# Side-chain replacements in a minibinder for a bS18 acetyltransferase

A tryptophan sits on a strand of the [ribosomal protein bS18]-alanine N-acetyltransferase from Bacillota, offering a broad aromatic surface amid charged residues and loops. This enzyme is our target, and we approach the site with a helical minibinder of 70 residues. Every structure and binding outcome here comes from computation rather than measurement.

Target sequence: MMVRYRLMRSQDVPGVFKVDQACFLHNWTQDSYHAEIKNCLSNYIVAEADGEIIGFGGFWQVIDEAHITNIAVLEAYRQIGVGQSIMNAMLALAQEKGCVGMTLEVRGDNQPALNFYLKNKFTREGRRKDYYGLGMDAIIMWRYGLE

Starting binder: METIREFREEFRERRGNRRGLYELAVFAVRDLKELISPENRNNNPLGDDEREEFIELLEEIQQEVQREAR

Predicted starting complex, target first:
């Protein structure tokens, strides 16, 4: 099985939305992903296997910072390195665009995600109270030194 | 949380202040992320028009910061 990693195109939006729905309870709409195609801040990578979207990740570039918006991989493909390859592609793109760091928000009780970001040289830098709902804080993580 | 109108007023007031514009961009991206967070979408979903207005504001701030860096 060969997995291809490339920039998201308009034709990918239905597949990206299906991955979103499979991975998140209620997140972005299909129209929101269509809007990302036209969003000048937006940079999205898709993972494609056998003509199907199996994962994706994206960030908004704000001046010299890459702000991750979504990363998702279908459960069936999570143990073959797809998430790491998406992250590597996003890091390379952020570096190419002149970003000096990358940041994200993650649930404090999501230990697998925390471990993944720690492995990718992110460190805990802060906390946003109630970001995911009352009593459900986000951990703010950063990776510096992209330049 | 500030409205898009309030951010645009601050953008105008901060022209010529590169650090102030950078800080405004940080506040705007923070507010946009909260507006589109899973919690906010469940309780009061953000409309596509408001999201686009924040994105346009951030692009304008970025362009101004880059122009002032010369």
């Amino acid at each position: 099985m060969m997995v291809r990693y490339r920039l998201m195109r308009s034709q990918d939006v239905p597949g990206v939305f299906k991955v979103d729905q499979a991975c998140f309870l209620h997140n972005w709409t299909q129209d929101s992903y269509h809007a990302e195609i036209k969003n000048c801040l937006s940079n999205y990578i898709v993972a494609e296997a056998d003509g199907e979207i199996i994962g994706f990740g994206g960030f908004w570039q704000v001046i010299d910072e890459a702000h991750i918006t979504n990363i998702a991989v279908l459960e069936a493909y999570r143990q073959i390195g797809v998430g790491q390859s998406i992250m590597n592609a996003m890091l390379a793109l952020a570096q190419e665009k002149g970003c000096v760091g990358m940041t994200l928000e993650v649930r404090g009780d999501n230990q697998p995600a925390l471990n993944f970001y720690l492995k990718n040289k992110f460190t805990r830098e802060g906390r946003r109270k109630d970001y995911y709902g009352l009593g459900m804080d986000a951990i703010i993580m950063w990776r510096y030194g992209l330049e | 949380m500030e409205t898009i109108r309030e951010f645009r007023e601050e953008f105008r007031e901060r022209r010529g202040n590169r650090r102030g514009l950078y800080e405004l961009a940080v506040f705007a991206v923070r507010d946009l992320k909260e507006l589109i967070s899973p919690e906010n979408r469940n309780n009061n979903p953000l409309g596509d028009d408001e999201r686009e207005e924040f994105i346009e504001l951030l692009e304008e701030i970025q362009q101004e910061v880059q122009r002032e860096a010369r």

The binder's second helix lies across the target's Trp60 and His67 and reaches toward Tyr131. Its third helix covers the target's Leu41 and Ile63. Each design makes one replacement in the baseline, the best binder so far.

## Glutamate 39 to histidine

With glutamate 39 changed to histidine, the binder appears to underperform the baseline. Glu39, in the loop after the second helix, rests against the target's Tyr132. Histidine trades a flexible acid for a mostly neutral ring, but the variant cannot be placed reliably, so the cause is unclear.

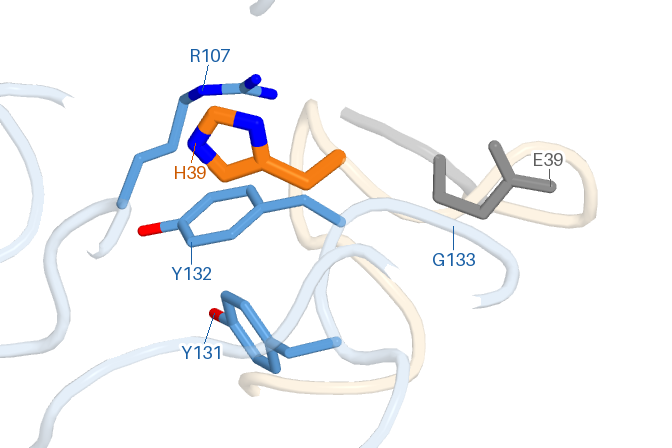
Glutamate 39 (gray) to histidine (orange), overlaid on the earlier pose, with target Arg107, Tyr131 and Tyr132 in blue. Here and below, any dashes link polar atoms that lie close in one sampled model; a bond that most other predictions lack is treated as absent in the text.

## Lysine 33 to asparagine

Our calculations indicate that changing lysine 33 to asparagine strongly disfavors complex formation. From the second helix, Lys33 forms a salt bridge with the target's Glu105 and a hydrogen bond with its His67. Asparagine yields no dependable binding geometry, probably because it lacks both the reach and the charge.

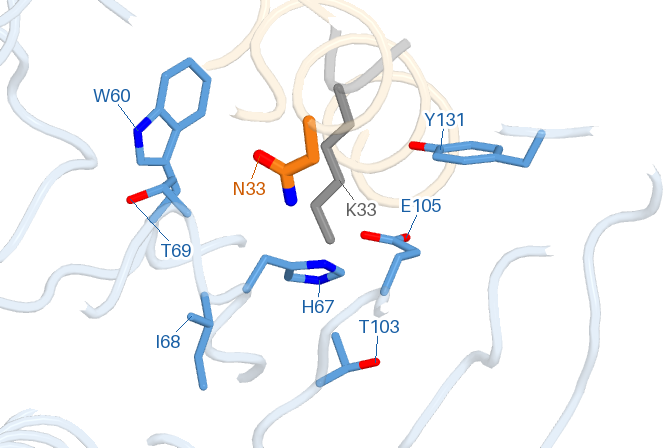
Lysine 33 to asparagine, near target Trp60, His67 and Glu105.

## Leucine 24 to alanine

Per the model, changing leucine 24 to alanine probably lowers affinity sharply. Leu24, on the second helix, has no consistent contact with the target, yet the variant's placement becomes uncertain. Interface contacts do not explain this, though leucine may support the binder's own fold.

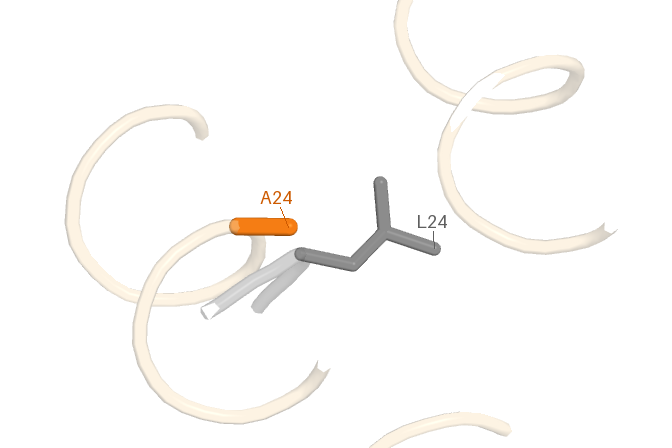
Leucine 24 to alanine, with no target residue close enough to show.

## Lysine 33 to threonine

With lysine 33 changed to threonine, the binder is predicted to fall far below the baseline. Again, no reliable complex emerges. Threonine can form hydrogen bonds, but it is short and neutral like asparagine, which suggests that polarity cannot substitute for lysine's charged reach to the target's Glu105.

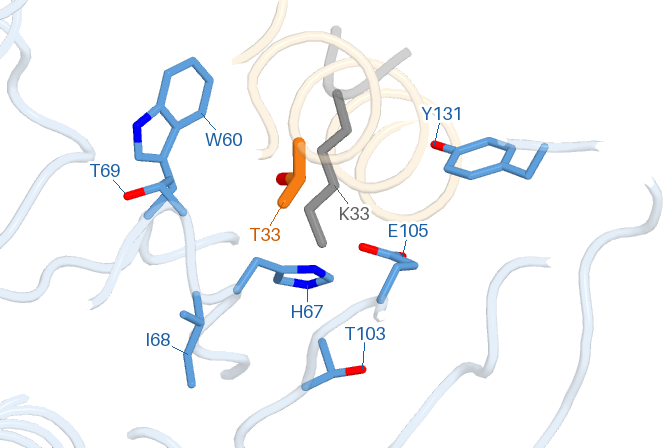
Lysine 33 to threonine, near target His67, Thr69 and Glu105.

## Glutamate 34 to glutamine

Our calculations indicate that changing glutamate 34 to glutamine favors complex formation. On the second helix, glutamate simply leans on the target's Tyr131. Glutamine keeps that contact and adds hydrogen bonding, including to the tyrosine's backbone, plausibly because an amide can donate where a carboxylate cannot. The binder's Lys33 also gains a hydrogen bond to the backbone of target Ile68. Gln34 joins the baseline.

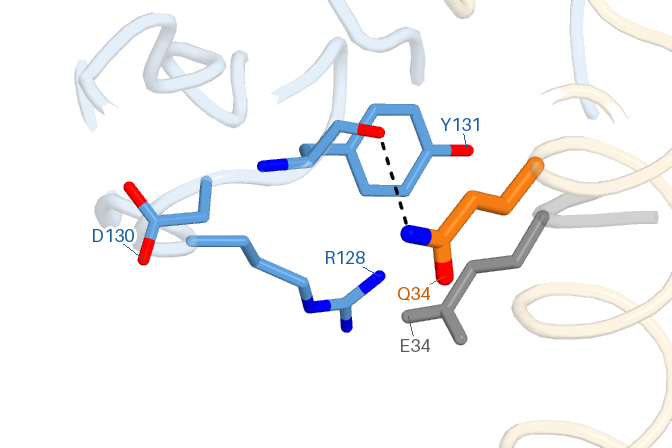
Glutamate 34 to glutamine, beside target Arg128, Asp130 and Tyr131.

## Tyrosine 22 to leucine

Per the model, changing tyrosine 22 to leucine probably lowers affinity. Early in the second helix, Tyr22 lies against the target's Ile63, Asp64 and Glu65, hydrogen bonding to both acids. Leucine retains only the Ile63 contact, and the binder's Val29 loses touch with target Trp60. This partly greasy, partly acidic patch seems to suit a ring with a polar tip.

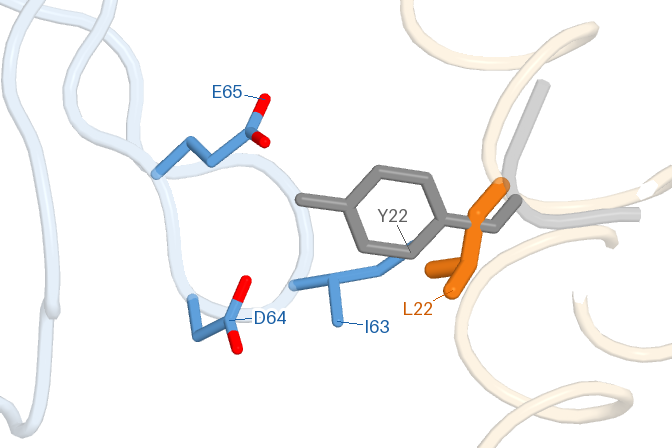
Tyrosine 22 to leucine, beside target Ile63, Asp64 and Glu65.

## Valine 29 to glutamine

With valine 29 changed to glutamine, the binder appears to do far worse than the baseline. Val29, midway along the second helix, nestles among the target's Trp60, Val62 and His67. The variant has no trustworthy placement, and a longer, polar side chain likely fits this largely nonpolar spot poorly.

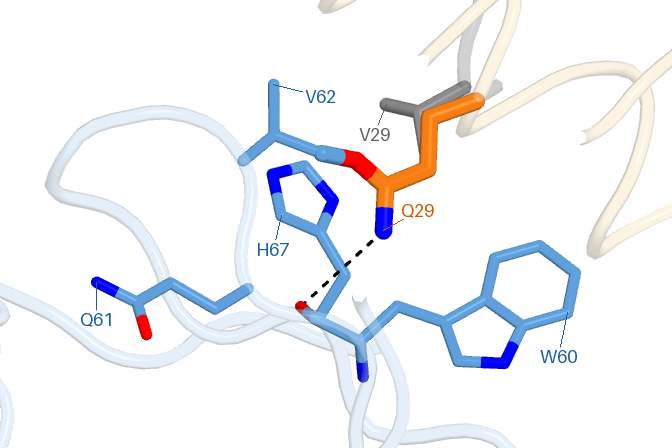
Valine 29 to glutamine, among target Trp60, Val62 and His67.

## Glutamine 62 to threonine

Our calculations indicate that changing glutamine 62 to threonine favors binding. From the third helix, glutamine touches the target's Ile63 and hydrogen bonds to its backbone. Threonine keeps only the packing in this model, while the binder's Asn40 gains a hydrogen bond to the backbone of target Tyr131. A compact side chain may sit more easily against isoleucine, though the contacts give no clear explanation. Thr62 is kept.

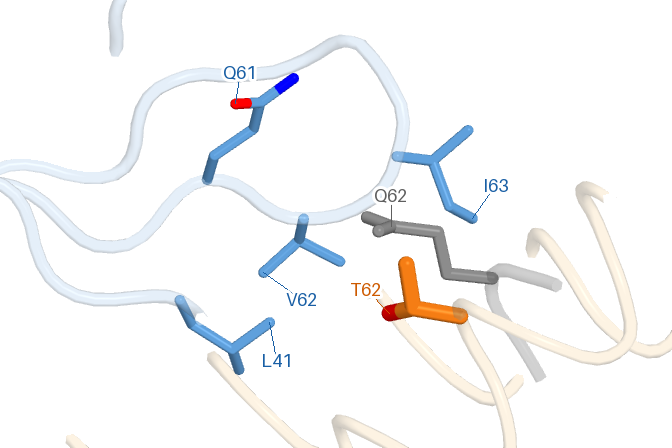
Glutamine 62 to threonine, near target Leu41, Val62 and Ile63.

## Leucine 32 to glutamine

Per the model, changing leucine 32 to glutamine probably weakens binding. Leu32, on the second helix, presses against the target's Trp60, whereas glutamine makes no lasting contact. The binder shifts, its Val29 also leaves Trp60, and its Arg30 trades a salt bridge with target Glu105 for one with Glu65. The tryptophan apparently needs a nonpolar partner here.

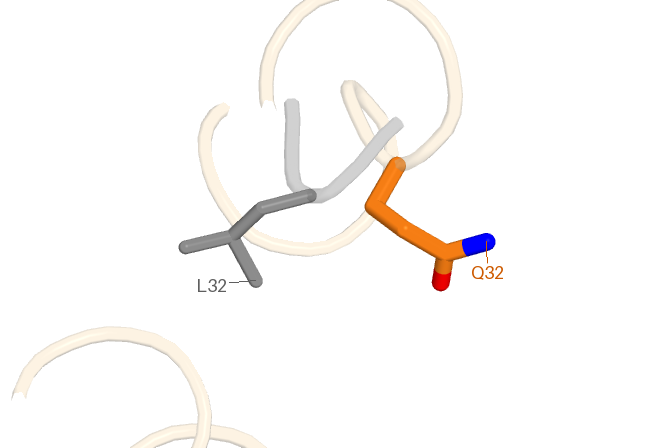
Leucine 32 to glutamine, with the old binder overlaid on the new pose and no target residue close enough to show.

## Phenylalanine 27 to glutamate

With phenylalanine 27 changed to glutamate, the binder is predicted to outbind the baseline. Neither residue steadily touches the target from this second-helix position, so contacts leave the gain unexplained. Removing a possibly exposed hydrophobic ring may help. Glu27 is carried forward.

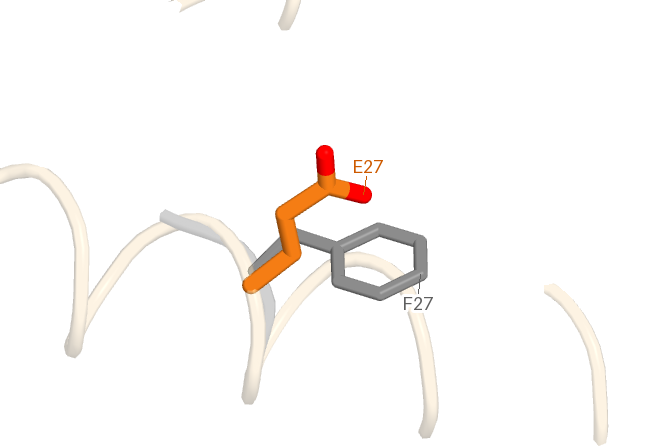
Phenylalanine 27 to glutamate, with no target residue near enough to draw.

## Valine 26 to arginine

Our calculations indicate that changing valine 26 to arginine favors complex formation. Valine only grazes the target's Glu65 and His67 from the second helix. Arginine reaches farther, forming a salt bridge with Glu65 and lying against target Trp142. These gains seem to outweigh losses elsewhere, including the hydrogen bond from binder Tyr22 to Glu65. Arg26 enters the baseline.

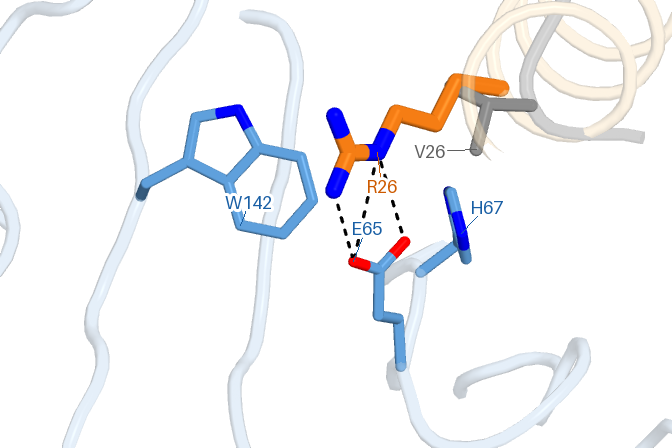
Valine 26 to arginine, near target Glu65, His67 and Trp142.

## Leucine 32 to methionine

Per the model, changing leucine 32 to methionine probably leaves affinity about the same. Both side chains rest on the target's Trp60. Together with the glutamine design, this suggests that hydrophobic character matters more here than exact shape. Leu32 stays.

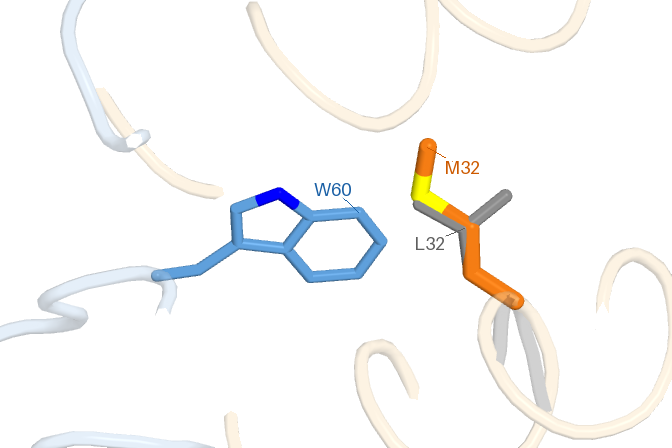
Leucine 32 to methionine, beside target Trp60.

## Lysine 33 to proline

With lysine 33 changed to proline, the binder appears to trail the baseline by a wide margin. Lysine's links to the target's Trp60, Ile68 and Glu105 give way to a glancing touch on Tyr131. The binder moves, and its Gln34 loses its hydrogen bonds to Tyr131. Like asparagine and threonine, proline lacks length and charge, and it may also distort the helix.

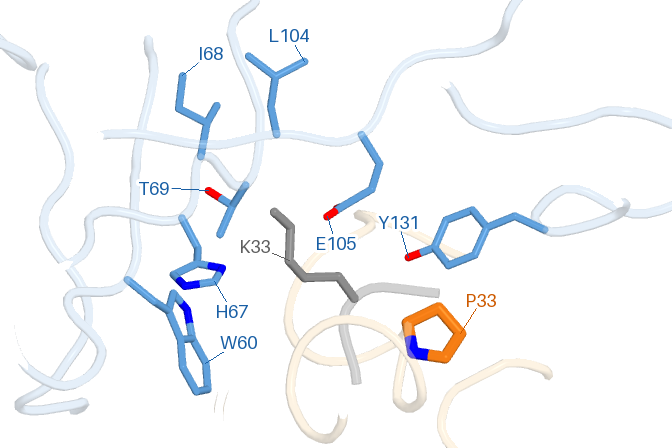
Lysine 33 to proline, near target Trp60, Ile68, Glu105 and Tyr131.

## Arginine 30 to alanine

Our calculations indicate that changing arginine 30 to alanine favors binding. On the second helix, Arg30 forms a salt bridge with the target's Glu105 but also sits near its positively charged Arg128. Alanine gives up the bridge, fits against Arg128 and keeps the backbone hydrogen bond to target Tyr131. The binder's following loop also gains contacts with target His26 and Asn27. Relief of repulsion and crowding may explain the improvement, and Ala30 is adopted.

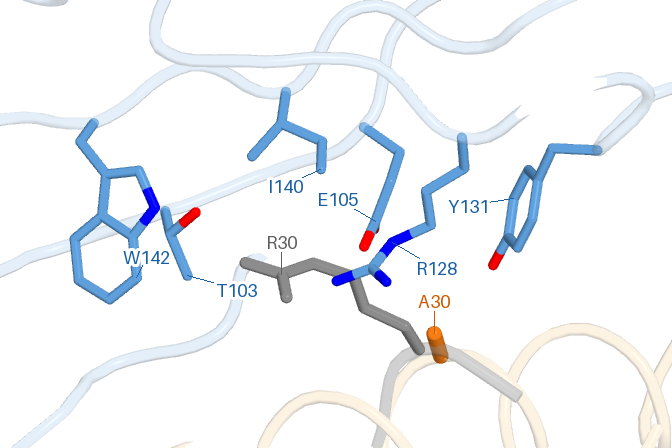
Arginine 30 to alanine, near target Glu105, Arg128 and Tyr131.

## Glutamate 59 to methionine

Per the model, changing glutamate 59 to methionine probably has little effect on affinity. Either residue touches the target's Cys40 from the third helix. A few contacts appear elsewhere, including a salt bridge from binder Arg51 to target Glu36, but bring no clear benefit. Glu59 remains.

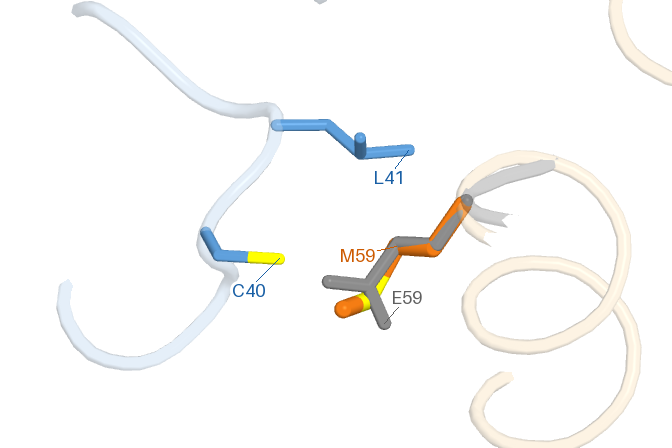
Glutamate 59 to methionine, beside target Cys40 and Leu41.

## Glutamate 27 to threonine

With glutamate 27 changed to threonine, the binder is predicted to roughly match the baseline. By now Glu27 forms a salt bridge with the target's Arg128, while threonine makes no regular contact. The bridge therefore seems dispensable, and the earlier gain may owe more to removing phenylalanine. Glu27 stays.

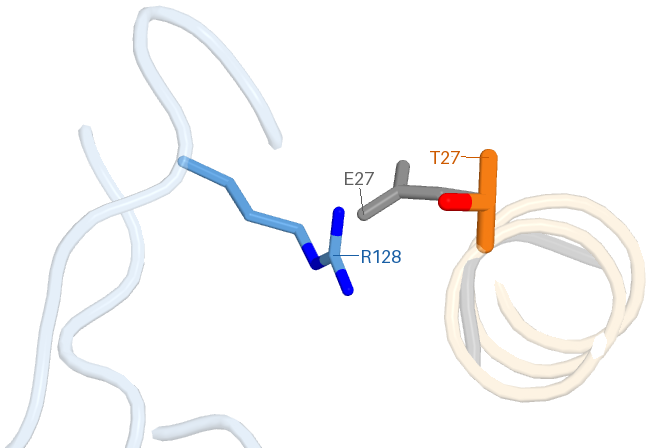
Glutamate 27 to threonine, near target Arg128.

## Alanine 30 to valine

Our calculations indicate that changing alanine 30 to valine disfavors complex formation. Valine keeps alanine's contacts and adds packing against the target's Tyr131. However, the binder shifts and its loop loses the contacts with target His26 and Asn27. Since alanine also outperforms arginine, this position seems to have little room to spare. Ala30 is retained.

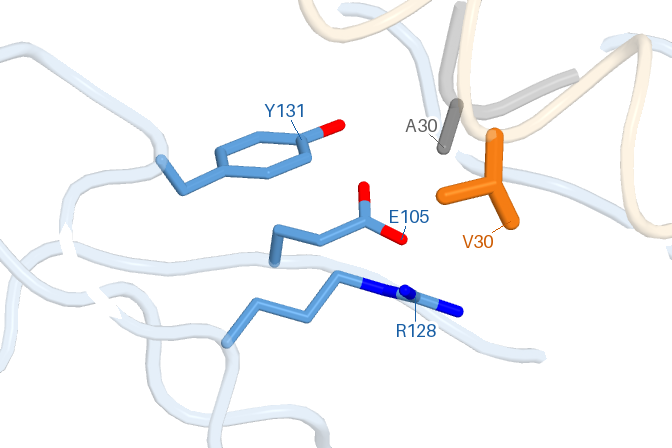
Alanine 30 to valine, near target Glu105, Arg128 and Tyr131.

## The resulting binder

The best design combines five replacements: valine 26 to arginine, phenylalanine 27 to glutamate, arginine 30 to alanine, glutamate 34 to glutamine and glutamine 62 to threonine. It is predicted to bind far better than the starting binder, with a confidently modelled interface.

Final sequence: METIREFREEFRERRGNRRGLYELAREAVADLKQLISPENRNNNPLGDDEREEFIELLEEITQEVQREAR

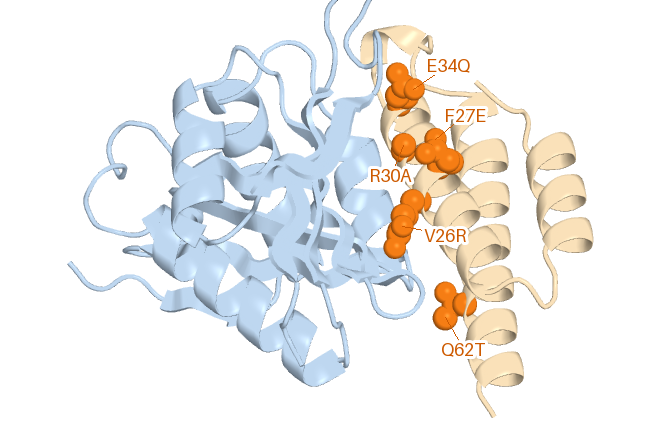
The final complex, with the target in pale blue, the binder in pale orange and the replaced side chains as orange spheres.

## What this target wants

The predictions favor a second helix that covers the target's Trp60 with nonpolar side chains: valine at binder position 29 and leucine or methionine at 32, alongside the untested Ile36. Beside them, the binder's Lys33 supplies a long, positive side chain for target Glu105.

Around this center, the models prefer the binder's Tyr22 against target Ile63 and Asp64, its Arg26 against Glu65 and Trp142, and its Gln34 against Tyr131. Binder position 30 does best with a small alanine next to target Arg128, while 27 accepts either glutamate or threonine.

On the third helix, the binder's Ile55, Leu58 and Val65, all untested, cover the target's Leu41 and Ile63. Threonine is favored at binder position 62 and, in the final model, hydrogen bonds to the Ile63 backbone. Position 59 tolerates glutamate or methionine.

In the binder, the predictions argue against glutamine at 29 or 32, short neutral residues at 33, bulk at 30, leucine at 22, phenylalanine at 27 and histidine at 39. They also favor keeping Leu24, even though it makes no steady contact with the target.